An isoleucine, followed by a glycine in one strand of a PepSY domain-containing protein, marks the middle of the site where a 70-residue minibinder sits. All structures and outcomes here are computed, so each verdict on binding is a prediction drawn from a modelled interface.

Target sequence: MLPLAAALAMLLAAAPPAHADKDADRARAAVQSGEILPLTRILEAVSAQYAGDVIGVKLDRDDGVWQYEVKLLLPGGSVAKLEYDAKTATLLKAKGHGLEQARKKS

Starting binder: DEEDEEHFSEEEIFILRRMLREFRENYRANGDIEEAIRYLIEEGSNFNNPRVFTRLLDFFIQIYLLLELQ

The predicted pose of the binder on its target:
Amino acid sequence: MLPLAAALAMLLAAAPPAHADKDADRARAAVQSGEILPLTRILEAVSAQYAGDVIGVKLDRDDGVWQYEVKLLLPGGSVAKLEYDAKTATLLKAKGHGLEQARKKS
Amino acid sequence: DEEDEEHFSEEEIFILRRMLREFRENYRANGDIEEAIRYLIEEGSNFNNPRVFTRLLDFFIQIYLLLELQ
Repeated sequence: MLPLAAALAMLLAAAPPAHADKDADRARAAVQSGEILPLTRILEAVSAQYAGDVIGVKLDRDDGVWQYEVKLLLPGGSVAKLEYDAKTATLLKAKGHGLEQARKKS
Repeated sequence: DEEDEEHFSEEEIFILRRMLREFRENYRANGDIEEAIRYLIEEGSNFNNPRVFTRLLDFFIQIYLLLELQ
């Protein structure tokens, strides 16, 4: 029998390259040091600002800046891309057809 | 902008929301994210919708990885 952990490892091996292991170490250190906010804080910010269902999340570092990229399924079927500053949970960029109609408050 | 926009039909939204709900219910009942992902893999193959299945599998794996950092 193939355990779930082995199945997940096979799927993860297909996705992350060797460079991604170094990114994971940096991400872990940043979270543990308090440099960036945990994922739950970003998901709370998204839920407070927009209607829809989160269907994607990624933690990226671009030019030394940590960002959570969030994919949000909008009520009309389009997928918006939201980029949050991982240190502050501040929305940096937002793009998607129908995104303004999904906004809860300014 | 030459980037394709991702869009899901009403049928795909229905399947996607059902799978999200079932994942959430499994996780709440068991408190085990690995078991919830295993359940999704088994149920996702039954929906015969590889586009939705692949999207959600990637999403749940990313959630798992990010929670392991926390």

That isoleucine is the target's I55. The binder brings an opening loop and three helices to it and the surrounding surface. Each variant is built from the incumbent, the best design so far, and compared with it.

## Variant 1: positions 1, 16, 59

Do D to S at position 1, L to M at 16 and F to Y at 59 weaken the modelled interaction? No, it tightens greatly, and this variant becomes the incumbent.

In the third helix, Y59 keeps the ring's place against the target's V54, I55, G56 and V57 while adding a hydroxyl. M16, like leucine, covers the target's I55 and L73, and S1 drops a faint contact. Nearby, binder R55 gains a hydrogen bond to the I55 backbone and binder L56 reaches I55. The strand seems better seated, though no single edit can take the credit.

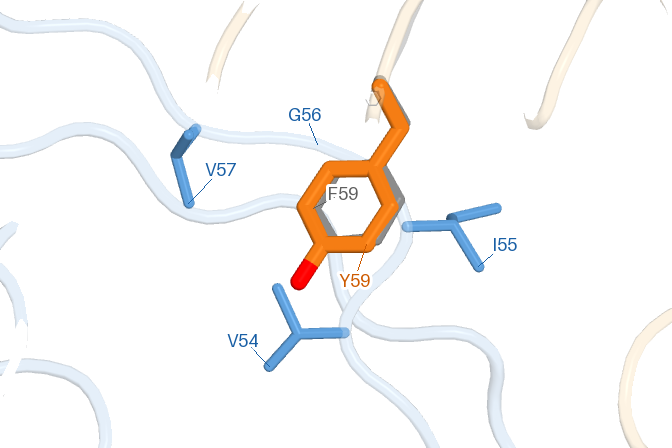
F to Y at position 59 beside target V54 to V57, with the old side chain gray, the new one orange and target residues blue. Here and below, any dashes link polar atoms that lie close in one sampled model; the text goes by what most predictions agree on, which may be fewer bonds.

## Variant 2: positions 2, 7, 23

Will the target be bound less tightly after E to D at position 2, H to T at 7 and F to H at 23? Yes, much less tightly, by prediction.

Binder H7 rests on the target's G77, whereas the shorter threonine only grazes G77 and S78. Positions 2 and 23 make no lasting contact, but binder M16 leaves the target's I55. Losing F23 might disturb the binder's own packing.

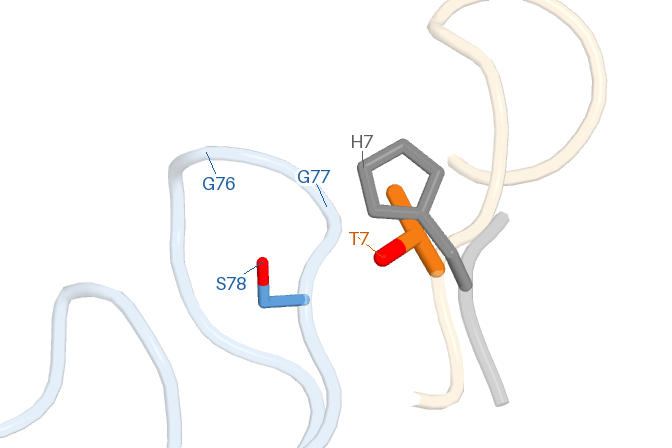
H to T at position 7 beside target G76, G77 and S78.

## Variant 3: positions 38, 42, 55, 70

True or false: R to F at position 38, E to K at 42, R to L at 55 and Q to N at 70 would outperform the incumbent. False, the variant is predicted to fall far short.

Leucine at 55 still touches the target's I55, but its side chain cannot replace arginine's hydrogen bond. The shorter N70 only brushes the target's V31 and P38, F38 loses the target's L4, and K42 stays clear. Binder F8 and M16 also lose hydrophobic contacts, so the damage looks widespread.

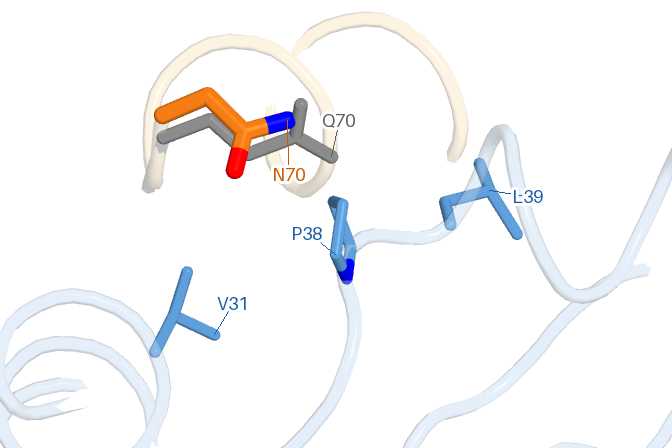
Q to N at position 70 beside target V31, P38 and L39.

## Variant 4: positions 17, 55, 57, 66

Are R to H at position 17, R to Y at 55, L to Y at 57 and L to Q at 66 likely to harm binding? Yes, severe harm is predicted, and no reliable placement emerges.

Only the old contacts offer clues. Mostly uncharged histidine is a poor substitute for binder R17 in its salt bridge with the target's D53. Glutamine puts a polar group where binder L66 meets the target's hydrophobic L39, V57 and L59, and R55's hydrogen bond is also at risk.

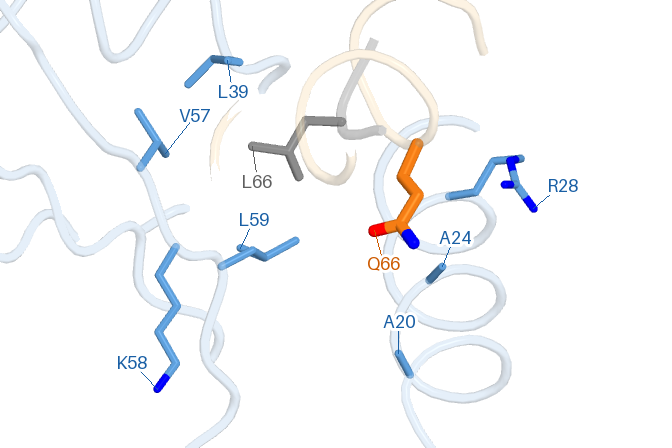
L to Q at position 66 near target L39, V57, K58 and L59.

## Variant 5: positions 7, 8, 13

Do H to R at position 7, F to W at 8 and I to T at 13 weaken the modelled interaction? Yes, greatly.

The larger W8 keeps phenylalanine's contacts and adds the target's I55, yet binder R55 loses its hydrogen bond there and binder L56 pulls away. The ring may crowd its neighbours. Meanwhile R7 shifts from the target's G77 to S78, and the smaller, polar T13 keeps L73 but loses G77.

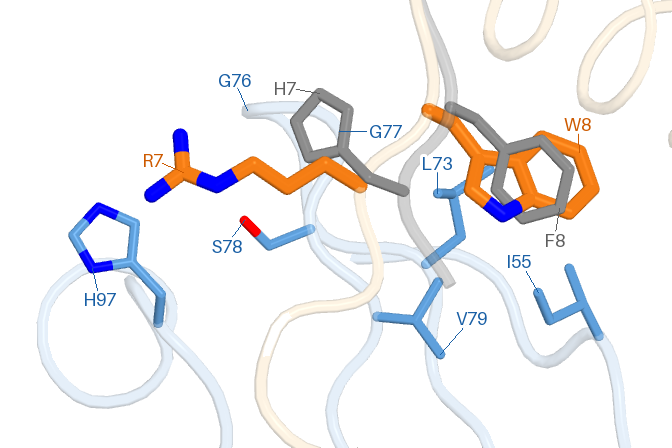
F to W at position 8 and H to R at 7 near target I55, L73 and G76 to V79.

## Variant 6: positions 6, 13, 38

Will the target be bound less tightly after E to L at position 6, I to P at 13 and R to V at 38? Yes, far less tightly is the prediction, with no trustworthy pose.

In the incumbent, I13 covers the target's L73 and G77, E6 lies on V79 and R38 touches L4. Proline lacks the backbone hydrogen a helix needs, so distortion of the first helix is a plausible cause.

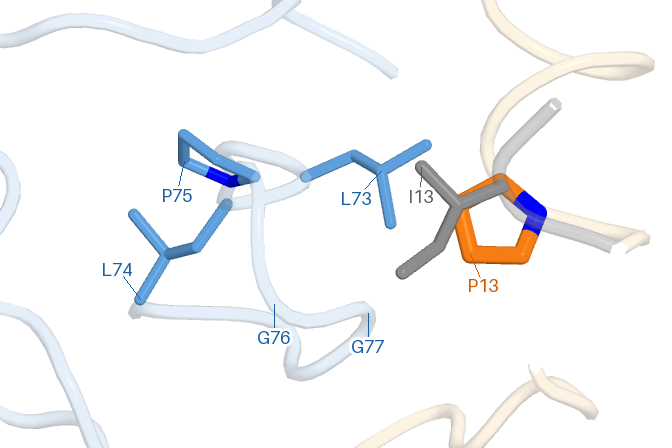
I to P at position 13 beside target L73 to G77.

## Variant 7: positions 63, 66, 68, 69

True or false: I to L at position 63, L to V at 66, E to Q at 68 and L to A at 69 would outperform the incumbent. True, it is predicted to bind better, and these edits are carried forward.

L63 now settles on the target's V57, which isoleucine only skimmed. V66 keeps the target's L39 and V57 and trades L59 for K58. A69 gives up leucine's packing on the target's R28, while binder Q68 gains a backbone hydrogen bond with that arginine. Smaller side chains may let this end of the helix sit closer.

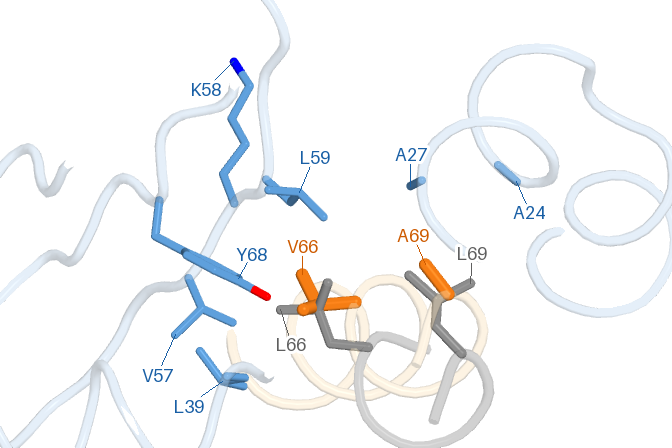
L to V at position 66 and L to A at 69 near target A24, A27, L39 and V57 to L59.

## Variant 8: positions 3, 42, 65, 70

Are E to Y at position 3, E to L at 42, L to I at 65 and Q to L at 70 likely to harm binding? Yes, the prediction is worse.

Binder Q70 hydrogen-bonds to the target's Y68 and L39 backbone. Leucine has no amide, and touches the target's V31 instead. Y3 moves from the target's K71 to K81, L42 loses L4, and I65 stays clear. Binder D4's salt bridge with the target's K95 also breaks, suggesting losses at both ends.

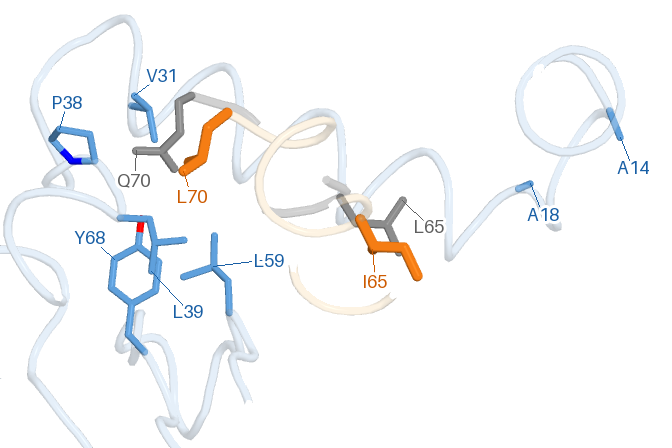
Q to L at position 70 and L to I at 65, with target V31, P38, L39 and Y68 among the residues drawn.

## Variant 9: positions 59, 64, 69, 70

Do Y to W at position 59, Y to V at 64, A to L at 69 and Q to N at 70 weaken the modelled interaction? Yes, by a wide margin.

W59 meets the same strand residues as tyrosine, but binder L56, L63 and V66 each lose contact with that strand, as though the added bulk props the helix away. N70 keeps its bond to the target's L39 but misses Y68. New packing by V64 on the target's L12 and by L69 on R28 does not compensate.

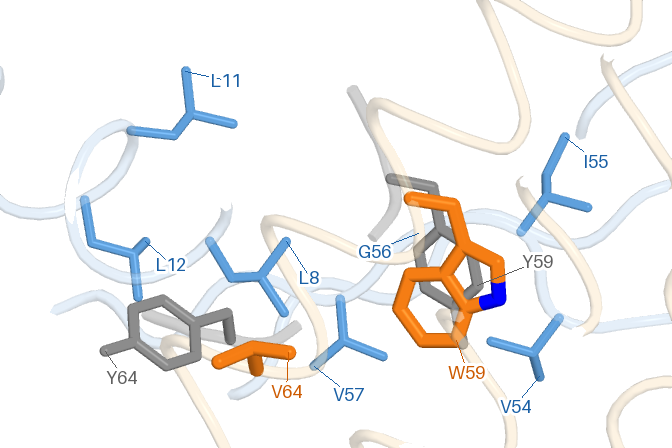
Y to W at position 59 and Y to V at 64 near target L8, L11, L12 and V54 to V57.

## Variant 10: positions 4, 6, 13, 63

Will the target be bound less tightly after D to Y at position 4, E to N at 6, I to N at 13 and L to M at 63? Yes, a large loss is predicted.

Uncharged Y4 forfeits the salt bridge with the target's K95. N6 keeps the backbone bond to the target's V79 without the packing, and polar N13 loses G77. M63 only grazes the target's V57, which binder Q62 and V66 also release. These losses seem to outweigh binder R17's new contacts with the target's L73 and L74.

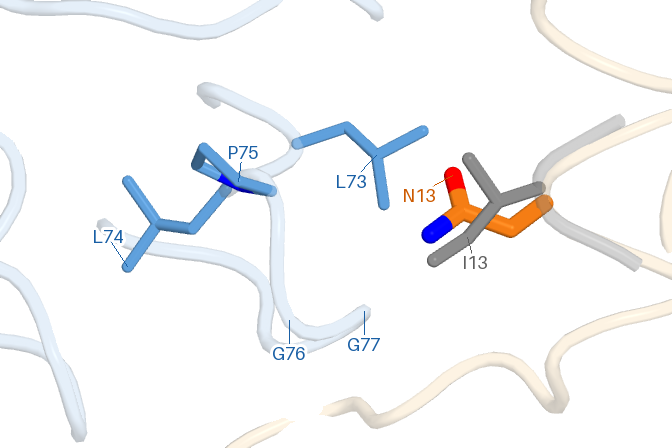
I to N at position 13 beside target L73 to G77.

## Variant 11: positions 3, 6, 8, 42

True or false: E to D at position 3, E to N at 6, F to M at 8 and E to Q at 42 would outperform the incumbent. False, it is predicted to do far worse.

M8 keeps the ring's partners, but D3 misses the target's K71, N6 stops packing on V79, and Q42 leaves L4. Binder D4, H7 and R55 also lose their polar links. Shorter side chains and a flexible methionine may hold the loop less firmly.

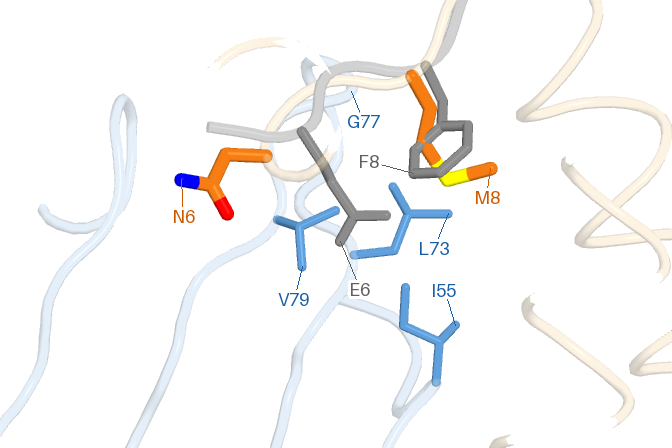
F to M at position 8 and E to N at 6 near target I55, L73, G77 and V79.

## Variant 12: positions 3, 55, 62, 65

Are E to R at position 3, R to Y at 55, Q to T at 62 and L to R at 65 likely to harm binding? Yes, weaker binding is predicted.

Y55 and the short T62 lose hydrogen bonds to the target's backbone at I55 and V57, probably loosening the helix, since binder V66 slips off the strand too. R3 leaves the like-charged target K71, which pairs with binder E6 instead. R65 makes only glancing contacts.

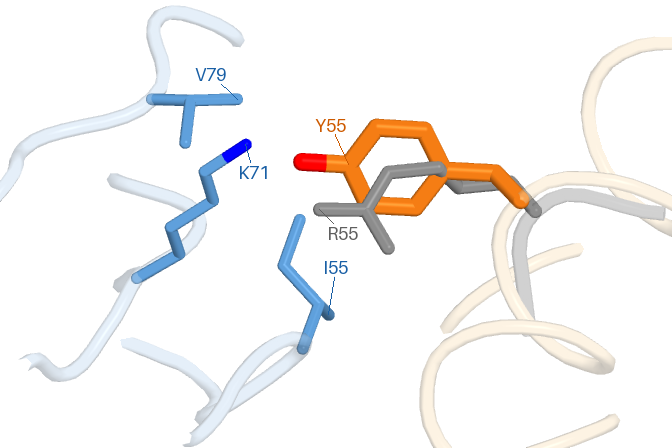
R to Y at position 55 near target I55, K71 and V79.

## Variant 13: positions 3, 62, 67, 69

Do E to D at position 3, Q to L at 62, L to M at 67 and A to D at 69 weaken the modelled interaction? Yes, sharply, and the binder's placement becomes uncertain.

Leucine's side chain cannot make binder Q62's hydrogen bond to the target's V57. D69 brings charge near the target's A24, A27 and V31, although R28 is also close. Either might matter, as might the shortened D3; binder L67 has little contact to lose.

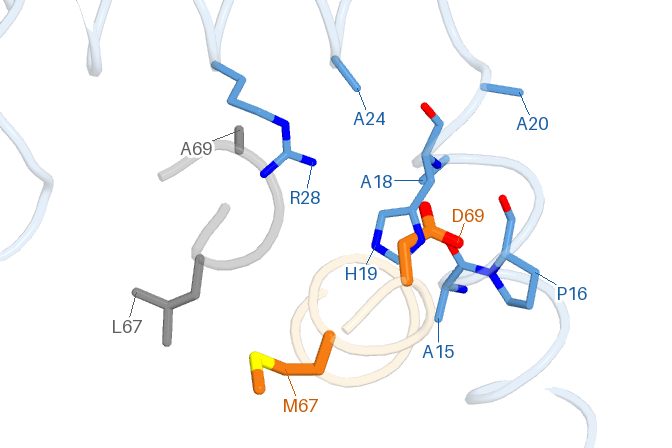
A to D at position 69 and L to M at 67, laid onto the incumbent's pose near target A20, A24 and R28.

## Variant 14: positions 6, 34, 38, 70

Will the target be bound less tightly after E to K at position 6, E to Q at 34, R to A at 38 and Q to D at 70? Yes, much less tightly in the model.

K6 keeps only the backbone bond to the target's V79, and its positive charge may suit the nearby lysines poorly. D70 misses the target's Y68. The binder's links from D4 to K95, and from Q62 and V66 to V57, disappear despite new contacts by Q34 and A38 with the target's L12 and A5.

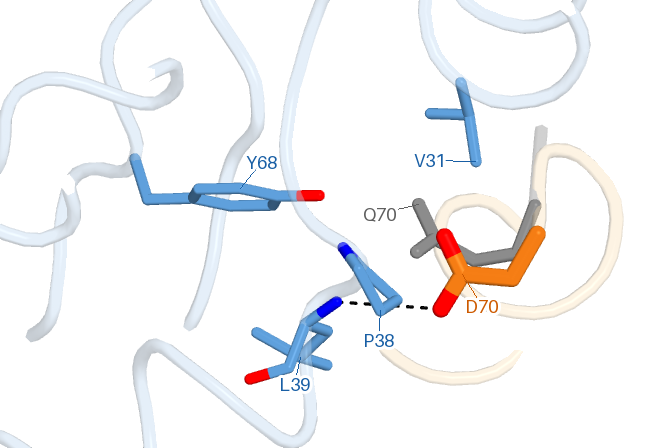
Q to D at position 70 beside target V31, P38, L39 and Y68.

## Variant 15: positions 7, 17, 19

True or false: H to T at position 7, R to K at 17 and M to L at 19 would outperform the incumbent. False, it is predicted to underperform.

T7 loses histidine's hydrogen bond to the target's S78. K17 touches the target's D53 without a salt bridge, suggesting that arginine's reach and shape matter alongside charge. L19 makes no lasting contact, and binder L56 leaves the target's I55.

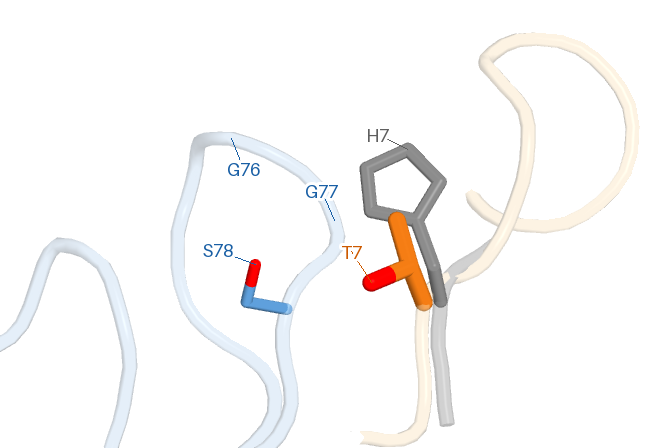
H to T at position 7 beside target G76, G77 and S78.

## Variant 16: positions 4, 7, 64, 68

Are D to P at position 4, H to Q at 7, Y to L at 64 and Q to A at 68 likely to harm binding? Yes, great harm is predicted, with no dependable pose.

Proline removes the charge that pairs with the target's K95 and constrains the loop, while glutamine replaces the ring against the target's G77. Binder Y64 has no lasting target contact, and binder Q68 bonds through backbone, so the loop edits are the likelier suspects.

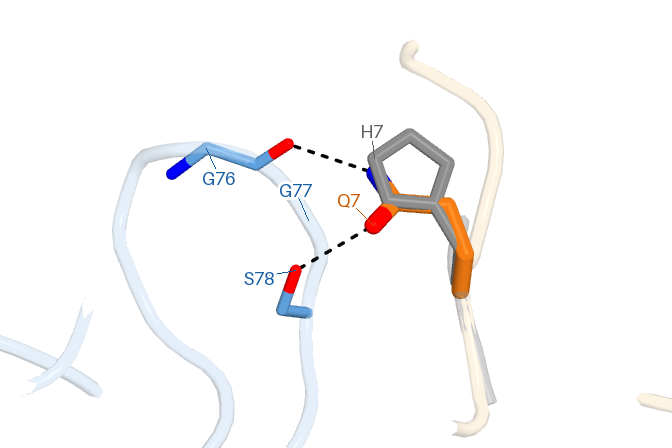
H to Q at position 7 beside target G76, G77 and S78.

## What this target wants

The best design is variant 7, which includes the edits of variant 1. It has a confidently modelled interface and is predicted to bind far better than the start.

Final binder: SEEDEEHFSEEEIFIMRRMLREFRENYRANGDIEEAIRYLIEEGSNFNNPRVFTRLLDYFIQLYLVLQAQ

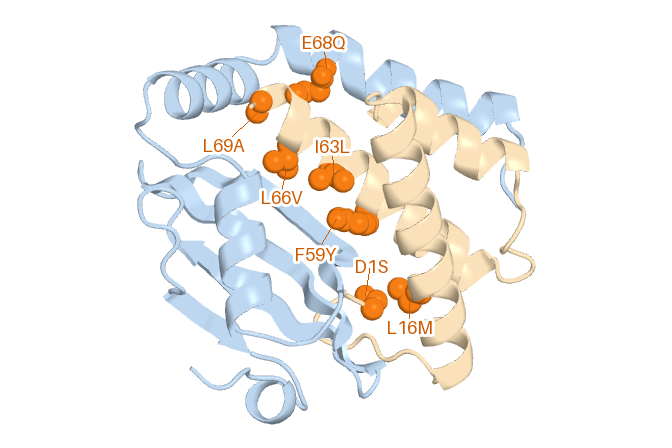
The final complex, with the target pale blue, the binder pale orange and side chains that differ from the start as orange spheres.

Because edits come in groups, preferences at single positions are inferences. Along the target's V54 to K58, the predictions favor a third helix with tyrosine at 59, compact hydrophobic residues at 56, 63 and 66, and R55 and Q62 bonding to the strand's backbone. At that helix's end, they favor a small residue at 69 and glutamine at 70, which reaches the target's L39 and Y68.

Around the target's L73 and G77 to V79, they favor binder H7 and the hydrophobic F8, I13 and M16. They also favor acidic binder residues at 3, 4 and 6, near the target's K71 and K95, and arginine at 17 for its D53.

The predictions disfavor tryptophan at 8 or 59, proline or polar residues at 13, and shortening or removing the side chains that make the polar links.